The target is ATP phosphoribosyltransferase from Thermotoga neapolitana.

Target sequence: MLKLAIPKGRLEEKVMELLKKAGYTFQKESSILREGEDVTCFMVRPFDVPTYLTYGVADIGFCGTDVLLEKETSLIQPFFIPTNVSRMVLAGPKGKKIPEGEKRIATKFPNITRRYCESRGWHCKIIPLKGSVELAPIAGLSDLIVDITETGRTLRENDLEVLDEIFIIRTHVVVNPVSYRTKREEVISFLEKLQEVMKNDNHEKSHR

Starting minibinder sequence: MRLSNREIFERILEELPSFAFMPRGDAEEIIEEAPEGSEEEIEAFLEEFAKRKGYSASFAKQMLDNFYVFKDLFG

Every structure and outcome here is a computed prediction, not an experimental measurement.

Does L16M/F21L make this binder stickier? No, it is predicted to be far less sticky. In the binder's loop, M16 rests against target Q77 just as leucine does. L21, however, keeps target R115 but loses I166 and F167, which the phenyl ring reaches. That lost hydrophobic contact is the likelier cause, and the starting sequence remains the working design.

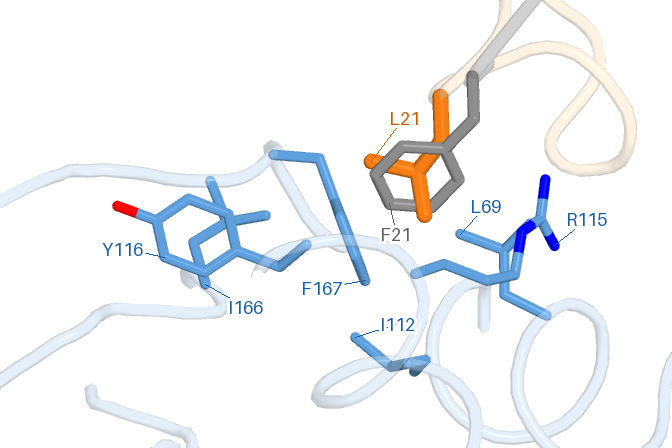
F21L is shown near target R115, I166 and F167, with the old side chain gray, the new one orange and target residues blue. Here and below, any dashes link polar atoms that lie close in one sampled model; some don't hold up in repeat predictions, and the text doesn't count them.

Should we worry about what M1R/Q62H does to binding? No, it is predicted to enhance it, and both changes enter the working design. Binder position 1 has no lasting target contact either way. On the binder's fourth helix, H62 stays against target S74 and shifts its hydrogen bond from the backbone of T73 to that of S74. The ring may fit this target loop better, though its effect is not isolated.

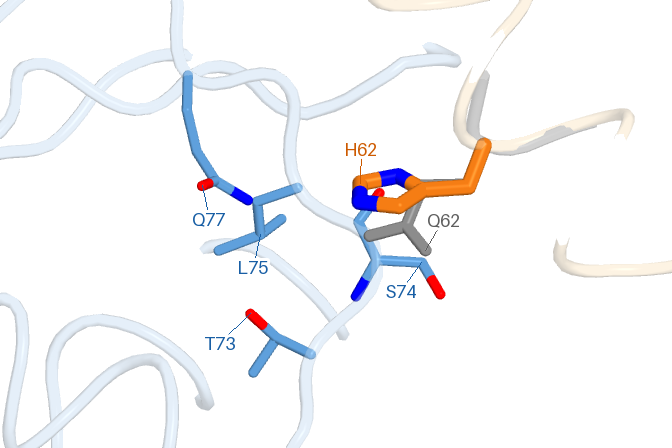
Q62H is shown beside target T73, S74 and L75.

Which direction does binding move with E10R/F70A? Upward, in the prediction, so both changes are kept. Position 10, on the binder's first helix, stays clear of the target, while A70, on the fourth, gives up contact with target P78. Binder R11 now hydrogen-bonds to that proline's backbone, so removing the ring may make room for it.

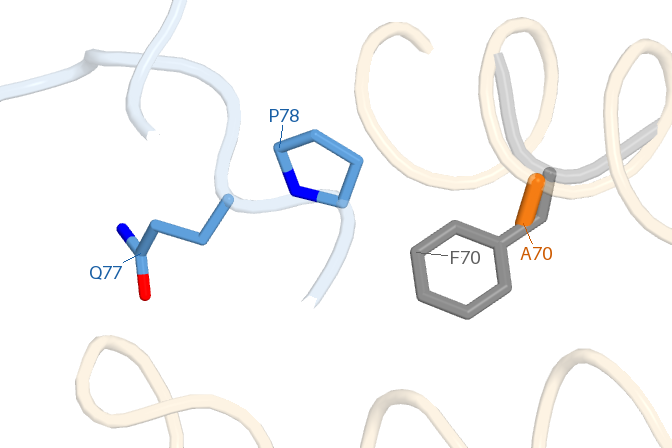
F70A appears next to target Q77 and P78.

Imagine the working design with F21I/D72K: how would its affinity compare? Its predicted affinity is lower, so it is set aside. Binder I21 lets go of target R115, Y116, I166 and F167. On the fourth helix, binder K72 still touches target I188 but forfeits aspartate's hydrogen bond to Y180 and salt bridge with R184. Either the missing ring or the reversed charge could be responsible.

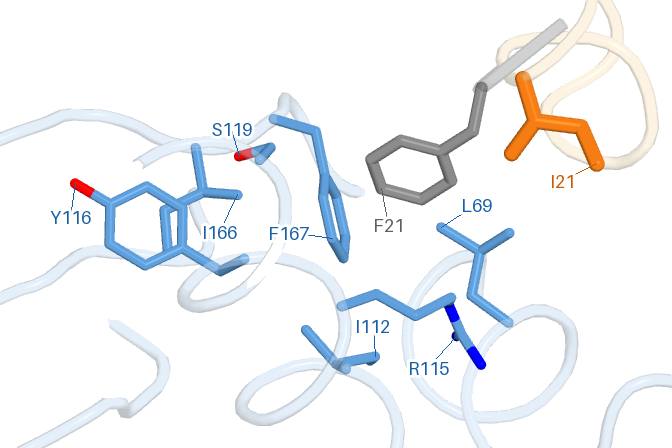
F21I is drawn with target R115, Y116, I166 and F167.

How would you describe the impact of L16Y/V69W? Strongly negative, by prediction. Binder Y16 adds a hydrogen bond to the backbone of target Q77, while W69, on the fourth helix, trades target P78 and Y180 for P177. Binder H62 and N66 lose their hydrogen bonds to the target backbone, suggesting that the bulky indole displaces the helix.

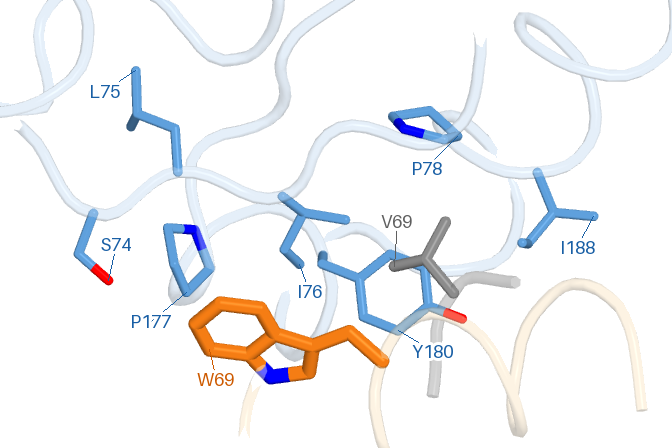
V69W is shown among target I76, P78, P177 and Y180.

Would you call K61E/Y68L a gain, a loss or neutral? Neutral, as modelled, and it is not adopted. On the fourth helix, binder E61 replaces a like-charge pairing with a salt bridge to target R181, which binder D65 also engages. Binder L68 keeps contact with target Y180 and adds a backbone hydrogen bond. These contacts look helpful and leave the flat result unexplained.

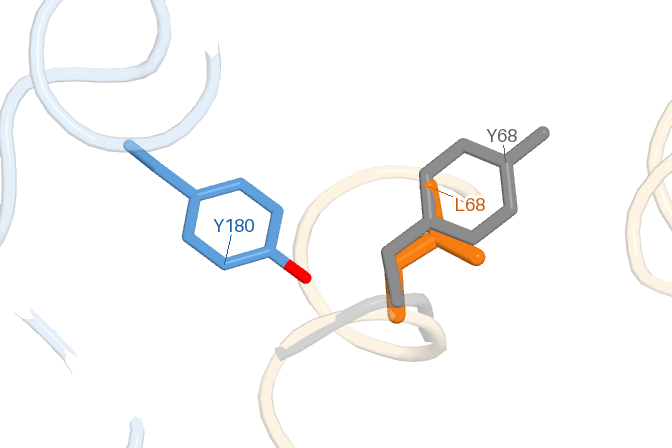
Y68L appears beside target Y180.

Does N66D/Y68R make the binder stickier? No, far less sticky in the prediction. Both new residues preserve the old contacts, D66 with target I76 and Q77, and R68 with target Y180. Yet binder S18 and H62 lose hydrogen bonds to target Q77 and S74, respectively. One possible cost is burying a charged aspartate where a neutral amide fits.

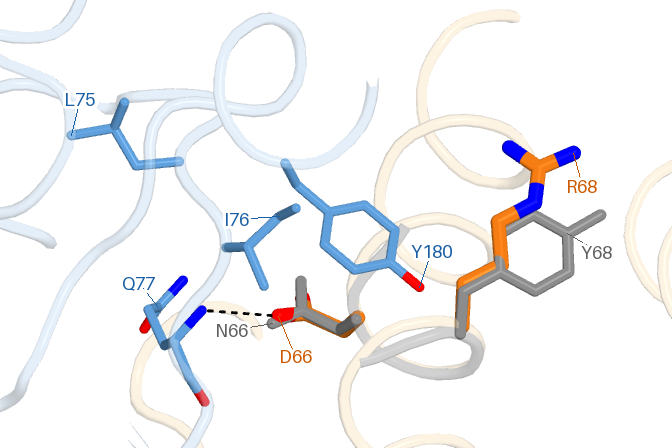
N66D/Y68R is drawn with target I76, Q77 and Y180.

Should we worry about what N66S/V69F does to binding? Yes, binding is predicted to worsen sharply. Binder F69 reaches further than valine, adding target V175, V187 and L191, but the short S66 loses target I76 and the hydrogen bond to Q77's backbone. Binder D65 and Y68 also lose contacts. The lost anchor, crowding by the ring, or both may outweigh the extra hydrophobic surface.

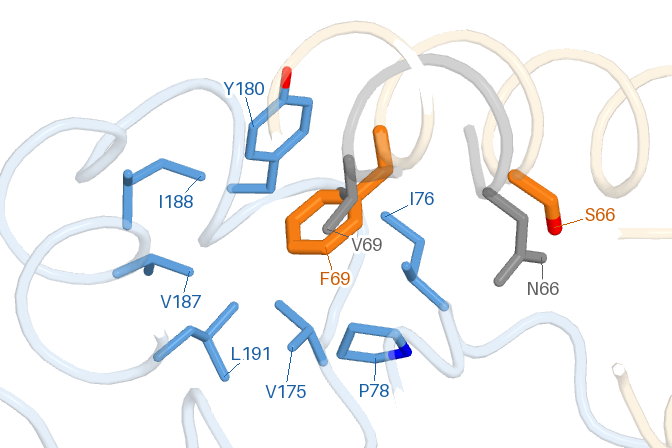
N66S/V69F is shown with target I76, P78, V175, Y180, V187 and L191.

Which way does binding move with L16A/A20V? Predicted binding moves upward, and this candidate becomes the working design. In the binder's loop, A16 only grazes target Q77, while V20 reaches target F167, which the old alanine does not. Binder E15 also settles against target F80, though binder R11 loses its hydrogen bond to target P78. Covering these aromatic side chains plausibly repays the losses.

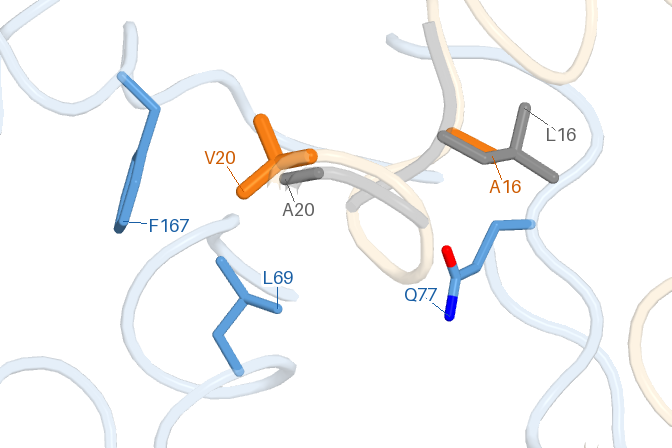
L16A/A20V appears with target L69, Q77 and F167.

Picture a candidate that differs only by R11E/S18Y: how would its affinity compare? The computed affinity is much lower. Binder E11 loses arginine's faint contact with target P78, F79 and Q195. Binder S18 hydrogen-bonds to target Q77 through both backbone and side chain, whereas Y18 merely brushes that region. Tyrosine may be too large for this polar spot, although the charge reversal could also matter.

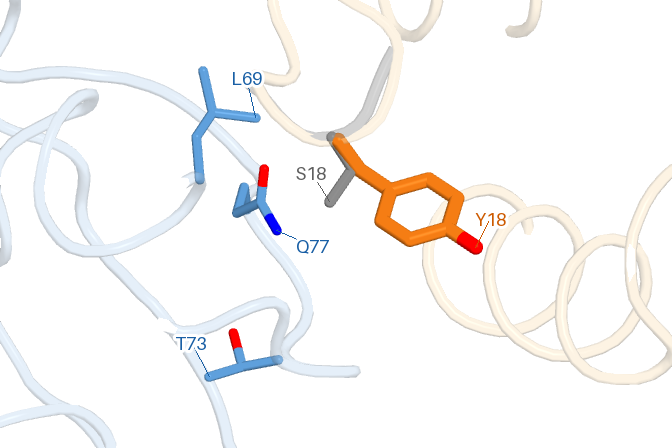
S18Y is drawn near target L69, T73 and Q77.

What impact would you expect from A16L/F21Y? A negative one, the prediction says. Restoring binder L16 recovers its contact with target Q77, but of the phenylalanine's target partners, Y21 retains only R115. Binder E15 and V20 also leave target F80 and F167. The added hydroxyl may suit the hydrophobic patch poorly, and undoing L16A may contribute.

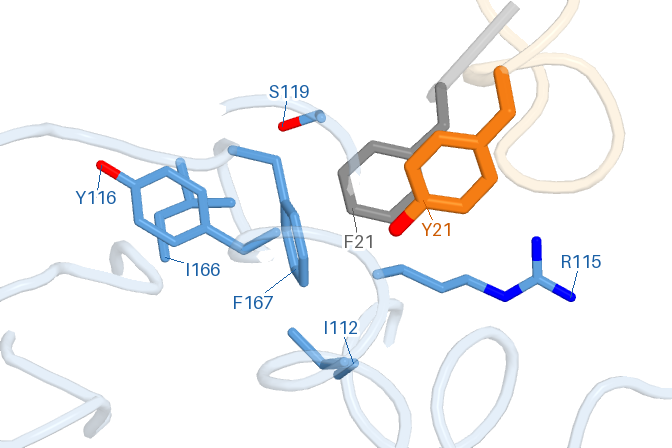
F21Y is shown with target R115, Y116, I166 and F167.

Is P17R/L73F a gain, a loss or neutral? A large predicted loss. In the loop, binder R17 gains a backbone hydrogen bond to target Q77, but loses target L68 and brings positive charge near R170. On the fourth helix, binder F73 exchanges target I188 for E192 and Q195, while binder Y68, D72 and F74 shed contacts. Repulsion and crowding are both plausible causes.

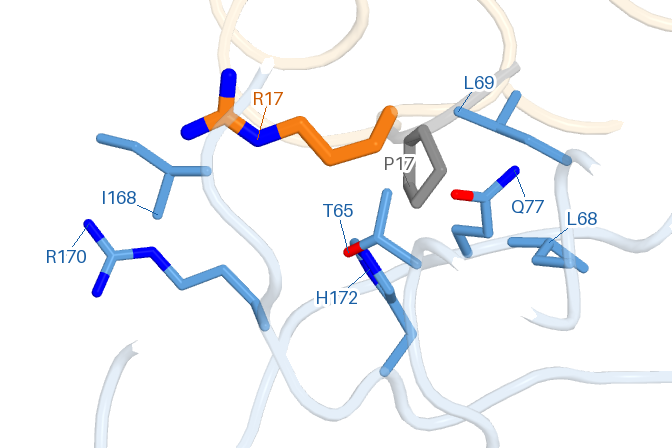
P17R appears among target T65, L68, Q77, R170 and H172.

Does F21H/A34F make the binder stickier? No, it is modelled as about equally sticky, so the working design stands. Binder loop position 34 makes no steady contact before or after. Binder H21 gives up target Y116, I166 and F167 but keeps R115 and hydrogen-bonds to it, which may offset the lost hydrophobic contact.

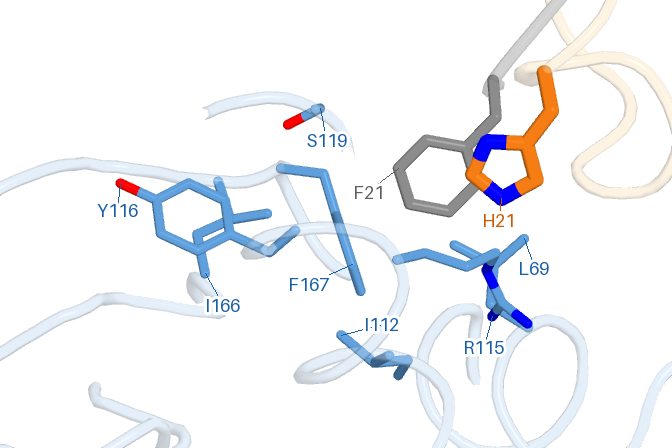
F21H is drawn beside target R115, Y116, I166 and F167.

Should we worry about what S18Y/F21E does to binding? Yes, it is expected to become much weaker. Here binder Y18 hydrogen-bonds to target T73 and lies along that loop, but serine's bonds to Q77 are gone. Binder E21 swaps broad aromatic contact for a salt bridge with target R115. The new interactions apparently cannot replace the old.

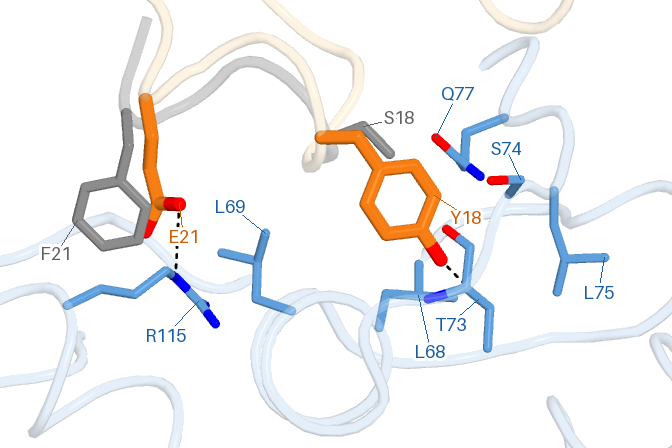
S18Y/F21E is shown with target T73, S74, L75, Q77 and R115.

In which direction does P17N/H62I move binding? Downward, as computed. Binder N17 keeps target T65 and H172 but loses L68 and Q77, and neighboring binder S18 loses its backbone hydrogen bond. Binder I62 still touches target S74, but its side chain cannot hydrogen-bond. Proline's rigidity and histidine's polar ring may both be useful.

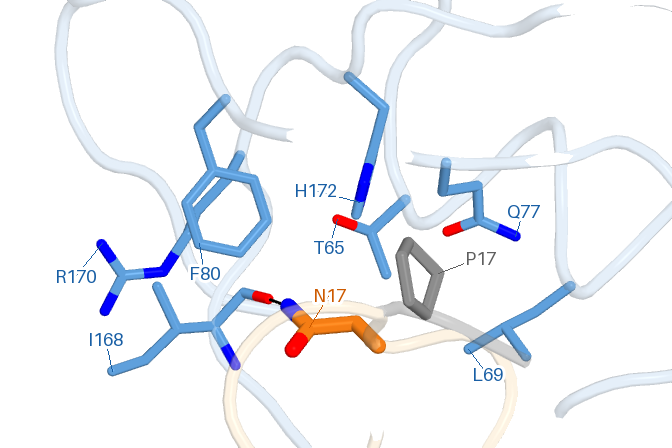
P17N appears near target T65, Q77 and H172.

Suppose the working design carries A16N/F21E: how would its affinity compare? Lower, by prediction. Binder N16 gains a hydrogen bond to target Q77, and E21 again pairs with target R115 while leaving Y116, I166 and F167. Binder E15, P17 and S18 lose contacts too. Both candidates containing F21E fall back, hinting that the salt bridge is a poor substitute for the ring.

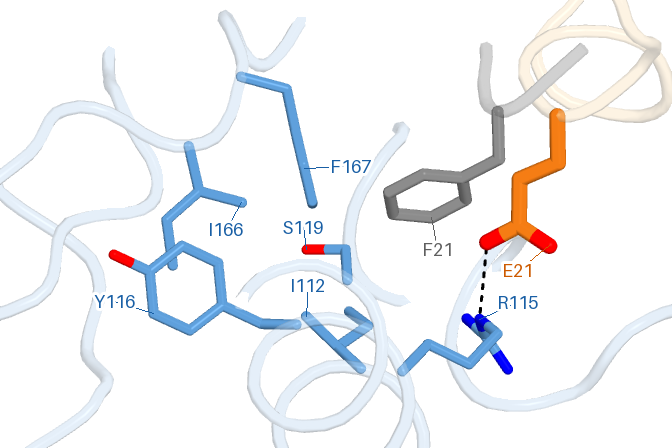
F21E is drawn with target R115, Y116, I166 and F167.

Would you class K61R/N66H as a gain, a loss or neutral? Neutral in the prediction, and it is not kept. Binder R61 no longer sits close to target R181, which pairs with binder D65. Binder H66 preserves asparagine's contact with target I76 and its bond to Q77's backbone, which may explain the tolerance.

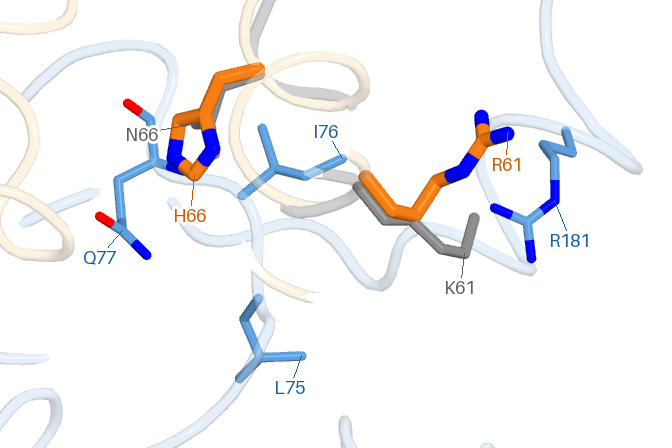
K61R/N66H is shown beside target I76, Q77 and R181.

The best design overall carries M1R/E10R/L16A/A20V/Q62H/F70A. It is predicted to bind far better than the start, with a confidently modelled interface.

Final sequence: RRLSNREIFRRILEEAPSFVFMPRGDAEEIIEEAPEGSEEEIEAFLEEFAKRKGYSASFAKHMLDNFYVAKDLFG

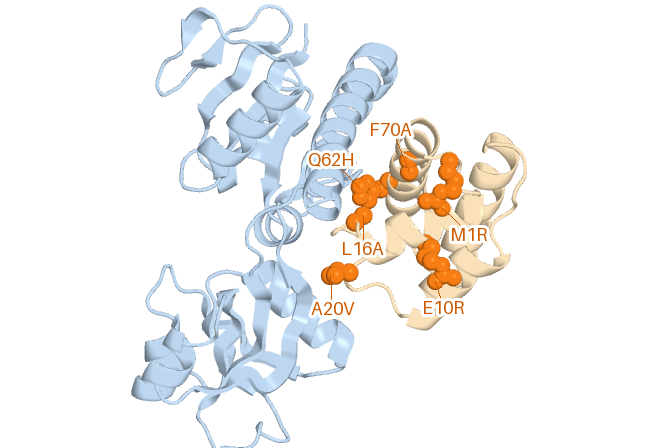
The final complex is shown with the target pale blue, the binder pale orange and the side chains that differ from the start as orange spheres.

So what does this target want from a binder? In the binder's loop, the predictions favor a rigid P17 against target T65 and H172, a small polar S18 bonding to target Q77, and a small A16 paired with a hydrophobic V20 that reaches target F167. Binder F21 spans target R115, Y116, I166 and F167, and among its replacements only histidine appears in a candidate that holds level.

On the binder's fourth helix, they favor hydrogen-bonding side chains facing the backbone of target S74 and Q77: histidine at 62, and asparagine or histidine at 66. They also favor modest hydrophobic residues at binder 69 and 73, a small one at 70, and D72 to engage target Y180 and R184.

They disfavor bulky aromatics at binder 18, 69 and 73, positive charge at 17 and 72, and negative charge at 21 and 66. Because the changes come in pairs, each preference is an inference, best supported where different candidates agree.